# Designing an Antibody Against a Copia-like N-Terminal Domain

The target is a Retrotransposon Copia-like N-terminal domain-containing protein from Mesangiospermae, the group that holds most flowering plants. The sequence used here may be only one domain of it.

Target sequence: MAMSGAKFEVVKFNGEGNFGLWQTRVKDLLAQQGILKALQSTKPASMEDEDWEELQQRATGTIRLCLADDIMYHVMDLTSPREIWSKLESQFMS

The binder is an antibody Fv, made of a heavy-chain variable domain (HC) and a light-chain variable domain (LC). Residues are numbered sequentially along each chain, not by an antibody numbering scheme.

Starting design: VH: EVQLVQSGAEVKKPGASVKVSCKASGYTFTNHAMSWVRQAPGQRLEWMGYIIPKSGKTKYNEKFTGRVTITRDTSASTAYMELSSLRSEDTAVYYCAREPNSSSSDDFDYEIYWGQGTLVTVSS VL: DIQMTQSPSSLSASVGDRVTITCRASQDIEEALNWYQQKPGKAPKLLLYYAKVLASGVPSRFSGSGSGTDYTLTISSLQPEDFATYFCQQDYDDSWTFGGGTKVEIK

The two are predicted to dock like this:
């Protein structure tokens, strides 16, 4: 099935419920937006630094929109999607 | 419409060089890296390298380092791949492929467009 | 180098069959995996990216799954136009490597 015209919602993570399922849904959203690569540990060498920074900013914005306010405050000072992702994993993955 | 149009088929002798062109249209040429990939008869696709057209920076598959040179002419929206010291095992179809994701777009579409391929035959 | 191992190398199937093709990466590629269809004499055509997102204009009978090192392409009901070679490609470190391909032939 083509995803064109399909809509889905990601419930904001509030520190409760299934963190792994939330992660999967956010990854699906980033993939649908074409920016899942922003979560990689290293910048693709074919990408200019400025391009990578913009990709990072868009992915960070998407991730933050998927967080409830009280969770959002824990990651507000982090500058990359990978840092936010790792922080949330360290706190909520068990 | 994004199009990548490659130069025509070539027949070369061992030891010669070949230069294949790939003319891009339908997008801003400098916004996407361009990869070169070859496919020998009955073989898997094999990545040769890429060029970042904005800067001219390249990366090569080490298998081809020393024999492959990838260049571009931004005013002609054209990328080039030159392979030197040709051998019979270099007989293949050579493709250009536009890498996805552009930083200068409002939408980071993941699209990979391929040229039609250029057959290079190396024979005595 | 990230190596991609694809199986089977070929298969025979009938129209309407469910077809499954697998691809294994030599390391975690974080779902940076593409699937292509290639017909003789033609350039590859992108089917899926990020392991499971359909490329534009690709029919919904194509689907992808997997994570980490193990990935699967499924054609839920094979159509006459689906007889072709399929291969995976990692786009994790942008030194692209490709699977060996799976030729899908009419039984």
């Amino acid at each position: 099935m083509a995803m064109s015209g399909a809509k889905f919602e990601v419930v904001k993570f509030n520190g409760e419920g299934n963190f792994g399922l939330w992660q999967t849904r956010v990854k699906d959203l980033l993939a649908q937006q074409g920016i899942l690569k922003a979560l990689q540990s290293t910048k693709p060498a074919s990408m200019e630094d400025e391009d990578w920074e913009e990709l990072q900013q868009r992915a960070t914005g998407t991730i933050r929109l998927c967080l409830a306010d009280d969770i959002m405050y824990h990651v507000m000072d982090l500058t990359s999607p990978r840092e936010i992702w790792s922080k949330l994993e360290s706190q909520f993955m068990s | 419409e994004v199009q990548l149009v490659q130069s025509g088929a070539e027949v070369k002798k061992p030891g010669a060089s070949v230069k294949v062109s790939c003319k891009a249209s339908g997008y801003t040429f400098t916004n996407h890296a361009m990869s070169w990939v070859r496919q020998a008869p009955g073989q898997r696709l094999e990545w040769m390298g890429y060029i970042i057209p904005k800067s001219g920076k390249t990366k090569y598959n080490e298998k081809f380092t020393g024999r492959v040179t990838i260049t571009r002419d931004t005013s002609a929206s054209t990328a080039y791949m030159e392979l030197s010291s040709l051998r019979s095992e270099d007989t293949a179809v050579y493709y250009c492929a536009r890498e996805p994701n552009s930083s200068s777009s409002d939408d980071f579409d993941y699209e990979i467009y391929w040229g039609q391929g250029t057959l290079v035959t190396v024979s005595s | 180098d990230i190596q991609m191992t694809q199986s089977p190398s070929s298969l025979s199937a009938s129209v309407g069959d469910r077809v499954t093709i697998t691809c294994r990466a030599s390391q975690d590629i974080e779902e940076a995996l593409n699937w292509y269809q290639q017909k003789p004499g033609k350039a590859p055509k992108l089917l899926l990216y990020y392991a499971k997102v359909l490329a534009s204009g690709v029919p919904s009978r194509f689907s992808g799954s997997g994570s980490g090192t193990d990935y699967t392409l499924t054609i839920s009901s094979l159509q006459p136009e689906d007889f072709a070679t399929y291969f995976c490609q990692q786009d994790y470190d942008d030194s692209w490597t490709f699977g060996g391909g799976t030729k899908v032939e009419i039984k």

Everything below is computed, not measured: the structures are predictions, and each outcome is a judgement of the predicted interface. Whether any of these antibodies really binds is unknown.

In the starting model, the antibody sat across the target's loop from Q40 to E48 and the helical segments on either side of it. The light chain covered much of the first side. LC Y50 lay against target A31, G34, L36 and K37, and its side chain hydrogen-bonded to the backbone of K37. Around it, charges were paired: LC E31 with target K27, LC K52 with D28, LC D91 with K37, and LC E30 with R82. LC D94 reached the loop at A45.

The heavy chain took the other side. HC Y50 and HC I52, both in CDR-H2, rested on target S46. The long CDR-H3 contributed HC E99 at S46, HC S103 at D51, and HC F108 against I35, E54, L55 and R58.

Each candidate below was made from the incumbent, the best design at that point, and replaced it only if it ranked better.

## 1. HC F108->T

The substitution HC F108->T, in CDR-H3, gave a candidate predicted to bind about as tightly as the incumbent, which stayed in place. F108 had packed against target I35, E54, L55 and R58. The smaller T108 made only light contact with Q33, G34 and R58, and the hydrogen bond from the backbone of HC S105 to R58 disappeared as well. The contacts do not explain why so much loss cost so little. Perhaps the phenylalanine's broad contact was contributing less than its size suggests.

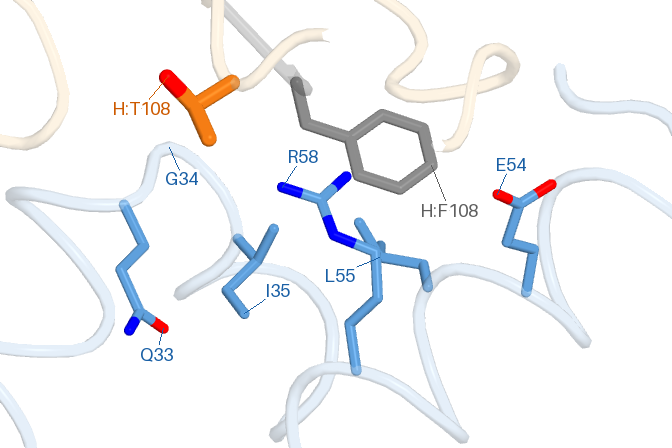
Close-up of HC F108->T, with the old side chain in gray, the new one in orange and target residues Q33, G34, I35, E54, L55 and R58 in blue. These views use one predicted model apiece and draw its polar contacts as dashes; the text counts only contacts that most of the models share.

## 2. LC Y50->L

With LC Y50->L, in CDR-L2, the candidate was predicted to bind more weakly than the incumbent, so Y50 was kept. Leucine still packed on target L36 and K37, but contact with A31 and G34 went, along with the side chain's hydrogen bond to the backbone of K37. HC Y110 picked up new contacts with G34 and K37, while LC D94 lost its bond to the backbone of A45. A likely reason for the drop is that leucine is greasy but has no hydroxyl, so it could replace only part of what tyrosine did.

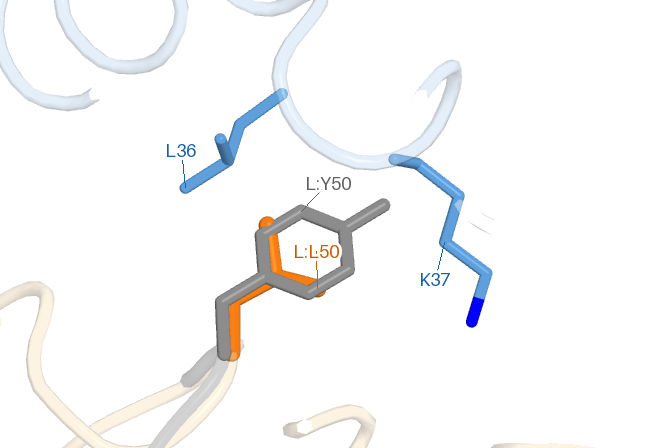
Close-up of LC Y50->L near target residues L36 and K37, with the old binder laid onto the new pose.

## 3. HC I52->F

The candidate carrying HC I52->F, in CDR-H2, was predicted to bind more weakly, and the incumbent remained unchanged. I52 had packed on target S46. The model could not place F52 reliably, so there are no new contacts to read. One possibility is that the bulkier aromatic ring fits poorly beside the small serine.

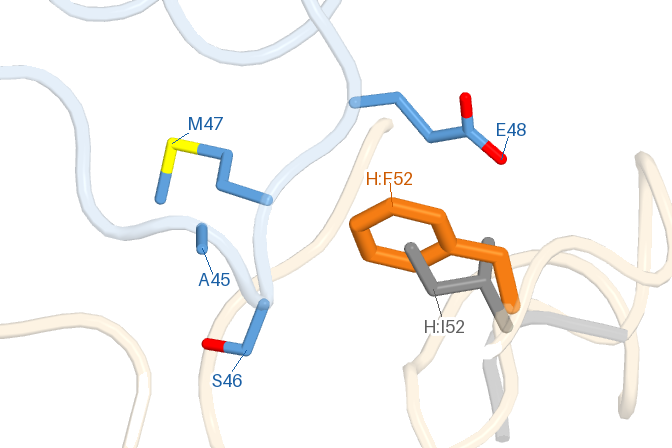
Close-up of HC I52->F near target residues A45, S46, M47 and E48.

## 4. LC E31->V and LC Y92->A

Two light-chain substitutions came together here, LC E31->V in CDR-L1 and LC Y92->A in CDR-L3, and the candidate was predicted to bind far more weakly. Neither was carried forward. In the incumbent, E31 formed a salt bridge with target K27, while Y92 packed on Q40 and hydrogen-bonded to it through its own backbone. Neither new side chain was placed with confidence. Valine has no charge to offer a lysine, which may be part of the cause, but the pair cannot be separated from this result.

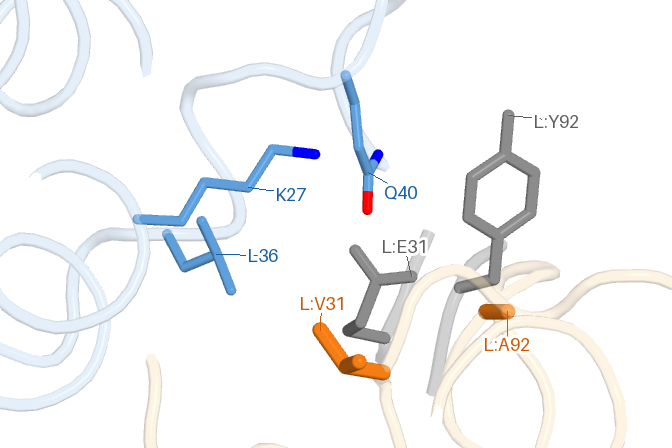
Close-up of LC E31->V and LC Y92->A near target residues K27, L36 and Q40.

## 5. LC Y92->L

LC Y92->L, again in CDR-L3, left predicted binding about level with the incumbent, and Y92 stayed. L92 still packed on target Q40, although the backbone hydrogen bond to that residue was lost. The retained packing may be what kept the candidate level, since leucine, like tyrosine, is large enough to cover the glutamine. This says nothing certain about the smaller alanine, which was seen only alongside the change at E31.

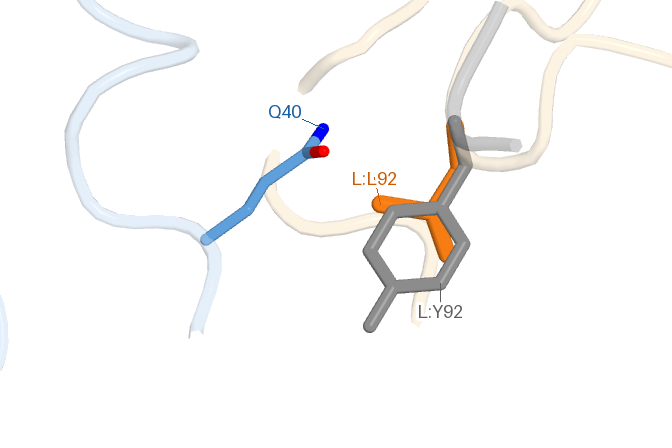
Close-up of LC Y92->L near target residue Q40.

## 6. LC E30->M

The substitution LC E30->M, in CDR-L1, produced a candidate predicted to bind more tightly than the incumbent. It became the new incumbent, so M30 was carried forward. E30 had formed a salt bridge with target R82; M30 packed on Q40 instead.

The whole pose also shifted. HC N101 now hydrogen-bonded to D51, and HC S102 bonded to the backbone of G34 through its side chain and to R58 through its backbone. In exchange, the HC S105 bond to R58 was lost, and HC F108 let go of L55 and R58. The gain may owe more to this resettling of CDR-H3 than to the methionine's own contact.

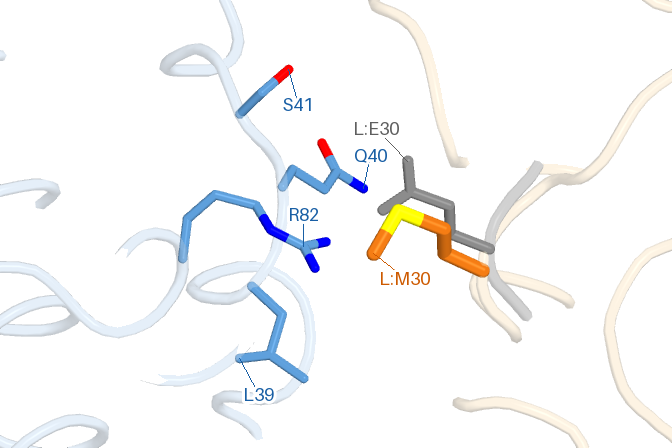
Close-up of LC E30->M near target residues L39, Q40, S41 and R82.

## 7. HC S55->N

HC S55->N, in CDR-H2, was predicted to bind more weakly than the M30 incumbent and was dropped. The position itself explains little, as both serine and asparagine only grazed target E48. The differences lay in CDR-H3, where the bonds from HC N101 to D51 and from HC S102 to G34 and R58 vanished, while HC F108 regained packing on I35 and R58. Losing those polar contacts may account for the drop, though how a change at position 55 led to it is not clear.

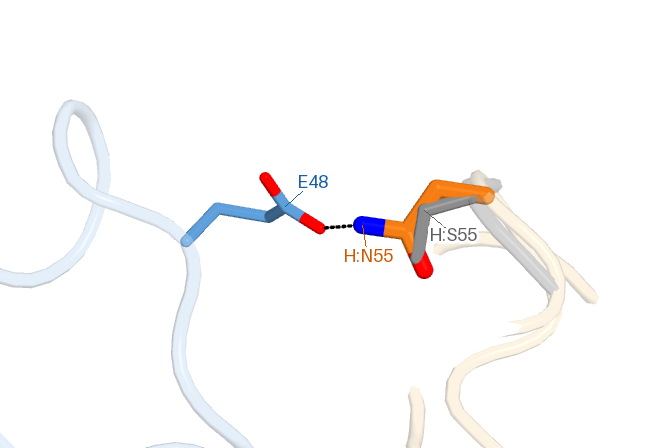
Close-up of HC S55->N near target residue E48.

## 8. HC K54->A and LC Y50->T

This candidate paired HC K54->A, in CDR-H2, with LC Y50->T, in CDR-L2, and was predicted to bind far more weakly. The incumbent kept both original residues. K54 had only brushed target E48, whereas Y50 packed on A31, G34, L36 and K37 and bonded to the backbone of K37. Neither replacement was placed reliably. Threonine is much smaller than tyrosine and could not cover the same surface, which is a plausible cause, but the two changes were not tested apart.

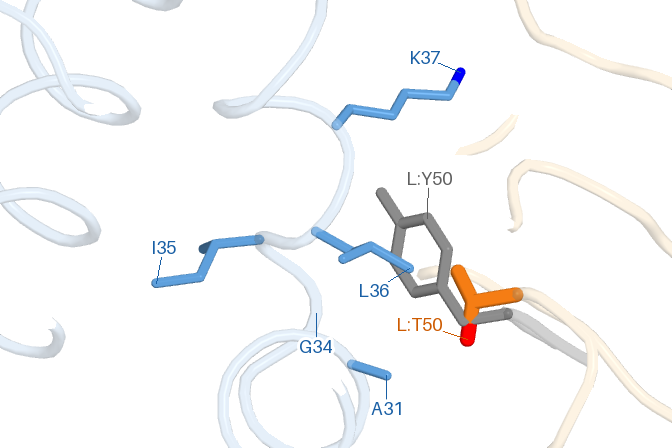
Close-up of LC Y50->T near target residues A31, G34, I35, L36 and K37.

## 9. HC S103->Y

HC S103->Y, in CDR-H3, was predicted to bind more weakly, so S103 remained. Its side chain had hydrogen-bonded to the backbone of target D51 and packed on D51 and E54. Y103 touched more of the target, reaching I35, D51, E54, L55 and R58, but the bond to D51 was gone. So were the HC N101 bond to D51 and the HC S102 backbone bond to R58. More contact did not mean a better result here, perhaps because the large ring displaced a compact polar network.

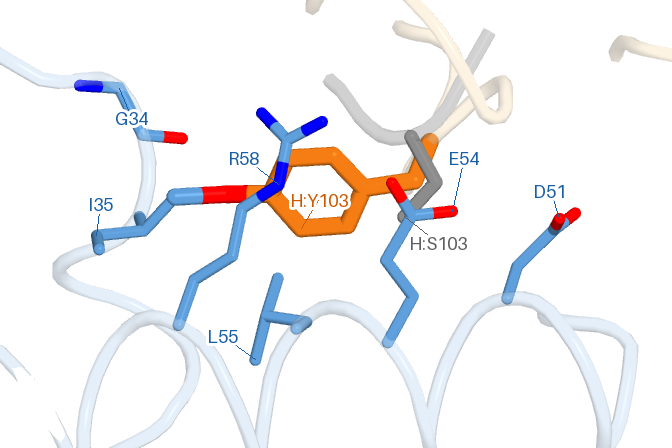
Close-up of HC S103->Y near target residues G34, I35, D51, E54, L55 and R58.

## 10. LC V53->I

LC V53->I, in CDR-L2, was predicted to bind far more weakly, and valine was retained. V53 had packed on target A31 and Q32, while I53 was not placed with any confidence. The contacts alone do not explain so large a fall from such a small change. Isoleucine is slightly bigger than valine, so a lack of spare room is one possibility.

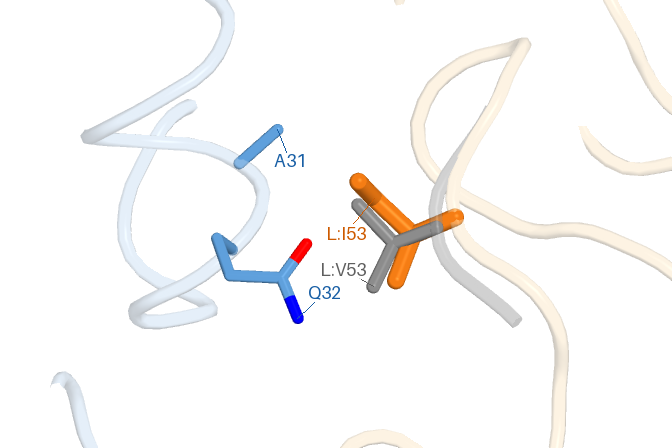
Close-up of LC V53->I near target residues A31 and Q32.

## 11. LC Y49->I and LC Y50->N

Here two neighbors changed at once, LC Y49->I in the framework and LC Y50->N in CDR-L2, and the candidate was predicted to bind far more weakly. Both tyrosines stayed in the incumbent. Y49 had made only slight contact with target A31, Q32 and G34, while Y50 held its broad patch and its bond to the backbone of K37. Neither new residue had a dependable position. Asparagine is polar but small and not aromatic, so losing Y50 may matter most, though the pair leaves that unproven.

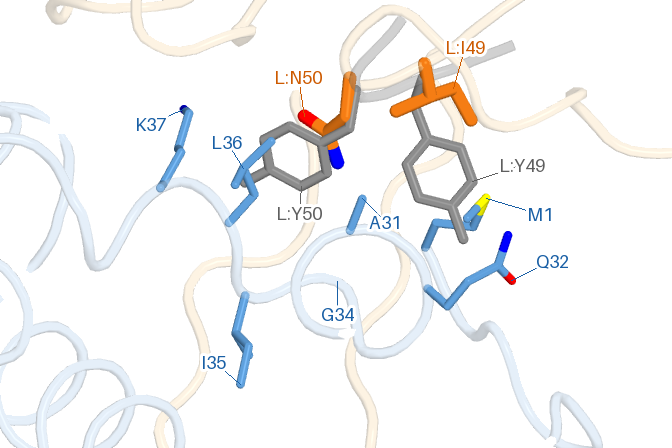
Close-up of LC Y49->I and LC Y50->N near target residues M1, A31, Q32, G34, I35, L36 and K37.

## 12. LC D94->M

LC D94->M, in CDR-L3, was predicted to bind far more weakly than the incumbent, which kept its aspartate. D94 packed on target A45, and its side chain hydrogen-bonded to that residue's backbone. The model gave no trustworthy placement for M94. Methionine is uncharged and a poor hydrogen-bonding partner, so it probably could not replace that bond.

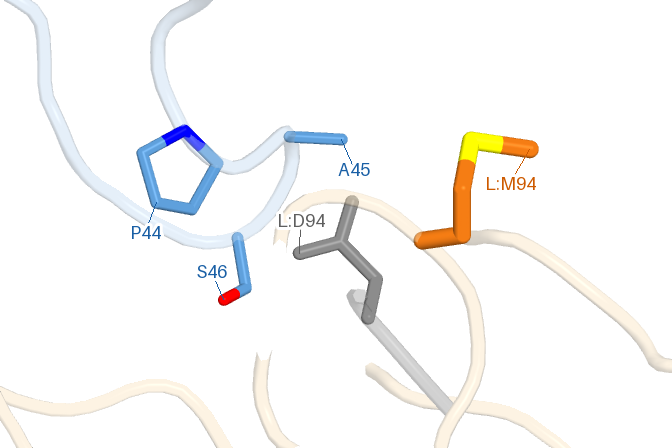
Close-up of LC D94->M near target residues P44, A45 and S46.

## 13. HC Y50->N and LC Y49->F

The pair HC Y50->N, in CDR-H2, and LC Y49->F, in the light-chain framework, was predicted to bind more weakly. Neither was kept. HC Y50 had packed on target S46 and bonded to its backbone, while N50 scarcely met it. LC F49 touched only A31, and lightly. In CDR-H3, the HC N101 bond to D51 and the HC S102 bond to G34 were lost too. The small, polar asparagine's weak hold on S46 is a reasonable suspect, but the two changes were not separated.

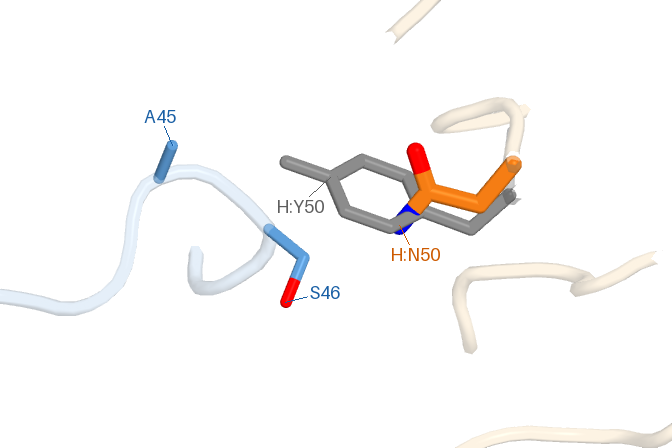
Close-up of HC Y50->N near target residues A45 and S46.

## 14. HC S103->T and LC A32->D

HC S103->T, in CDR-H3, and LC A32->D, in CDR-L1, were made together, and the candidate was predicted to bind far more tightly. It became the incumbent, with both changes carried forward alongside M30. T103 still hydrogen-bonded to target D51 and packed on D51 and E54, and it added L55. LC A32 had barely met Q40, whereas D32 formed a salt bridge with K37 and a hydrogen bond to Q40.

LC D94 also gained a bond to the backbone of S46, while HC E99 lost its bond to S46. The new negative charge facing a lysine is an attractive explanation, but the credit cannot be divided between the two substitutions.

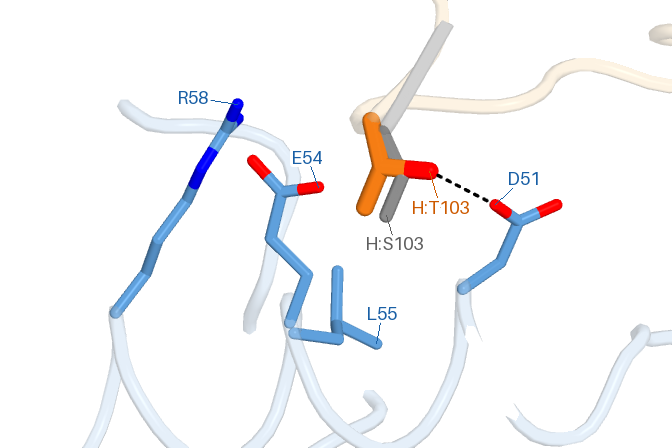
Close-up of HC S103->T near target residues D51, E54, L55 and R58.

## 15. HC Y50->L

HC Y50->L, in CDR-H2, was predicted to bind more tightly than the incumbent and replaced it. Tyrosine's hydrogen bond to the backbone of target S46 was lost, but L50 still packed on that residue. Around it, HC A33 came to pack on S46, HC I52 on E48, and HC E99 regained its bond to S46. The smaller, apolar leucine may have let its neighbors settle more closely around the serine.

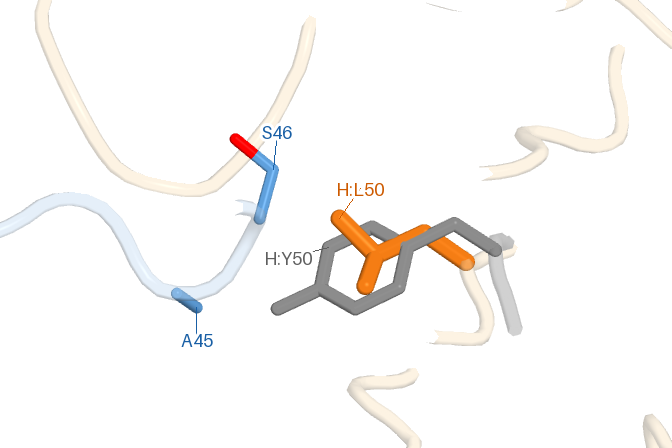
Close-up of HC Y50->L near target residues A45 and S46.

## The best design

The last candidate was the best overall, predicted to bind far more tightly than the starting design. It carries four substitutions: LC E30->M, LC A32->D, HC S103->T and HC Y50->L.

Final design: VH: EVQLVQSGAEVKKPGASVKVSCKASGYTFTNHAMSWVRQAPGQRLEWMGLIIPKSGKTKYNEKFTGRVTITRDTSASTAYMELSSLRSEDTAVYYCAREPNSTSSDDFDYEIYWGQGTLVTVSS VL: DIQMTQSPSSLSASVGDRVTITCRASQDIMEDLNWYQQKPGKAPKLLLYYAKVLASGVPSRFSGSGSGTDYTLTISSLQPEDFATYFCQQDYDDSWTFGGGTKVEIK

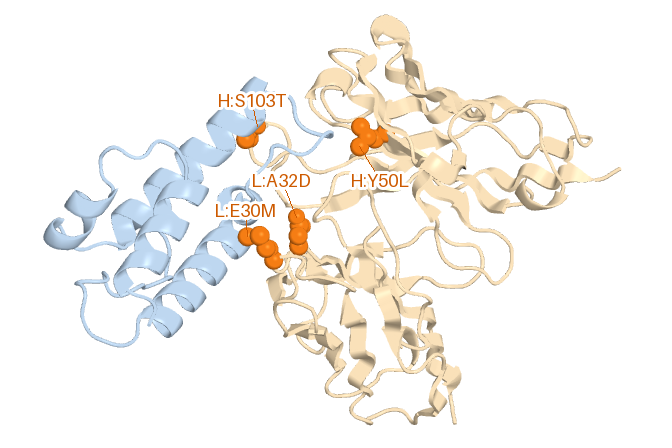
The whole final complex, with the target in pale blue, the binder in pale orange and the side chains that differ from the start shown as orange spheres.

## What this target wants from a binder

The predictions favor a light chain that supplies a large aromatic anchor with negative charges around it. LC Y50 is that anchor, covering target A31, G34, L36 and K37. Leucine there was predicted to be weaker on its own, and threonine and asparagine did far worse, though each came with a second change.

Target lysines favor acidic partners. LC D91 and LC D32 both pair with K37, and LC E31 pairs with K27. D91 was never varied, D32 arrived together with HC T103, and E31 was changed only alongside Y92, so the individual worth of each is unsettled. Not every charge is worth keeping, however: at LC position 30, methionine was predicted to be better than the glutamate that paired with R82.

LC V53 and LC D94 are best left alone, since isoleucine at the first and methionine at the second each brought a large predicted loss. LC position 92 is more forgiving, with leucine about equal to tyrosine.

On the heavy chain, the surface around target S46 favors modest apolar side chains. Leucine at HC position 50 was predicted to beat tyrosine, and isoleucine at position 52 to beat phenylalanine. Asparagine at position 50 fared worse, though in a pair. At HC position 103, facing D51, a small hydroxyl side chain looks best: tyrosine was weaker, and threonine was part of a much stronger pair. Serine is preferred to asparagine at HC position 55, while HC position 108 tolerated threonine in the starting design.

The main things to avoid are bulk near S46 and D51, shrinking LC Y50, and judging a substitution by its amount of contact alone.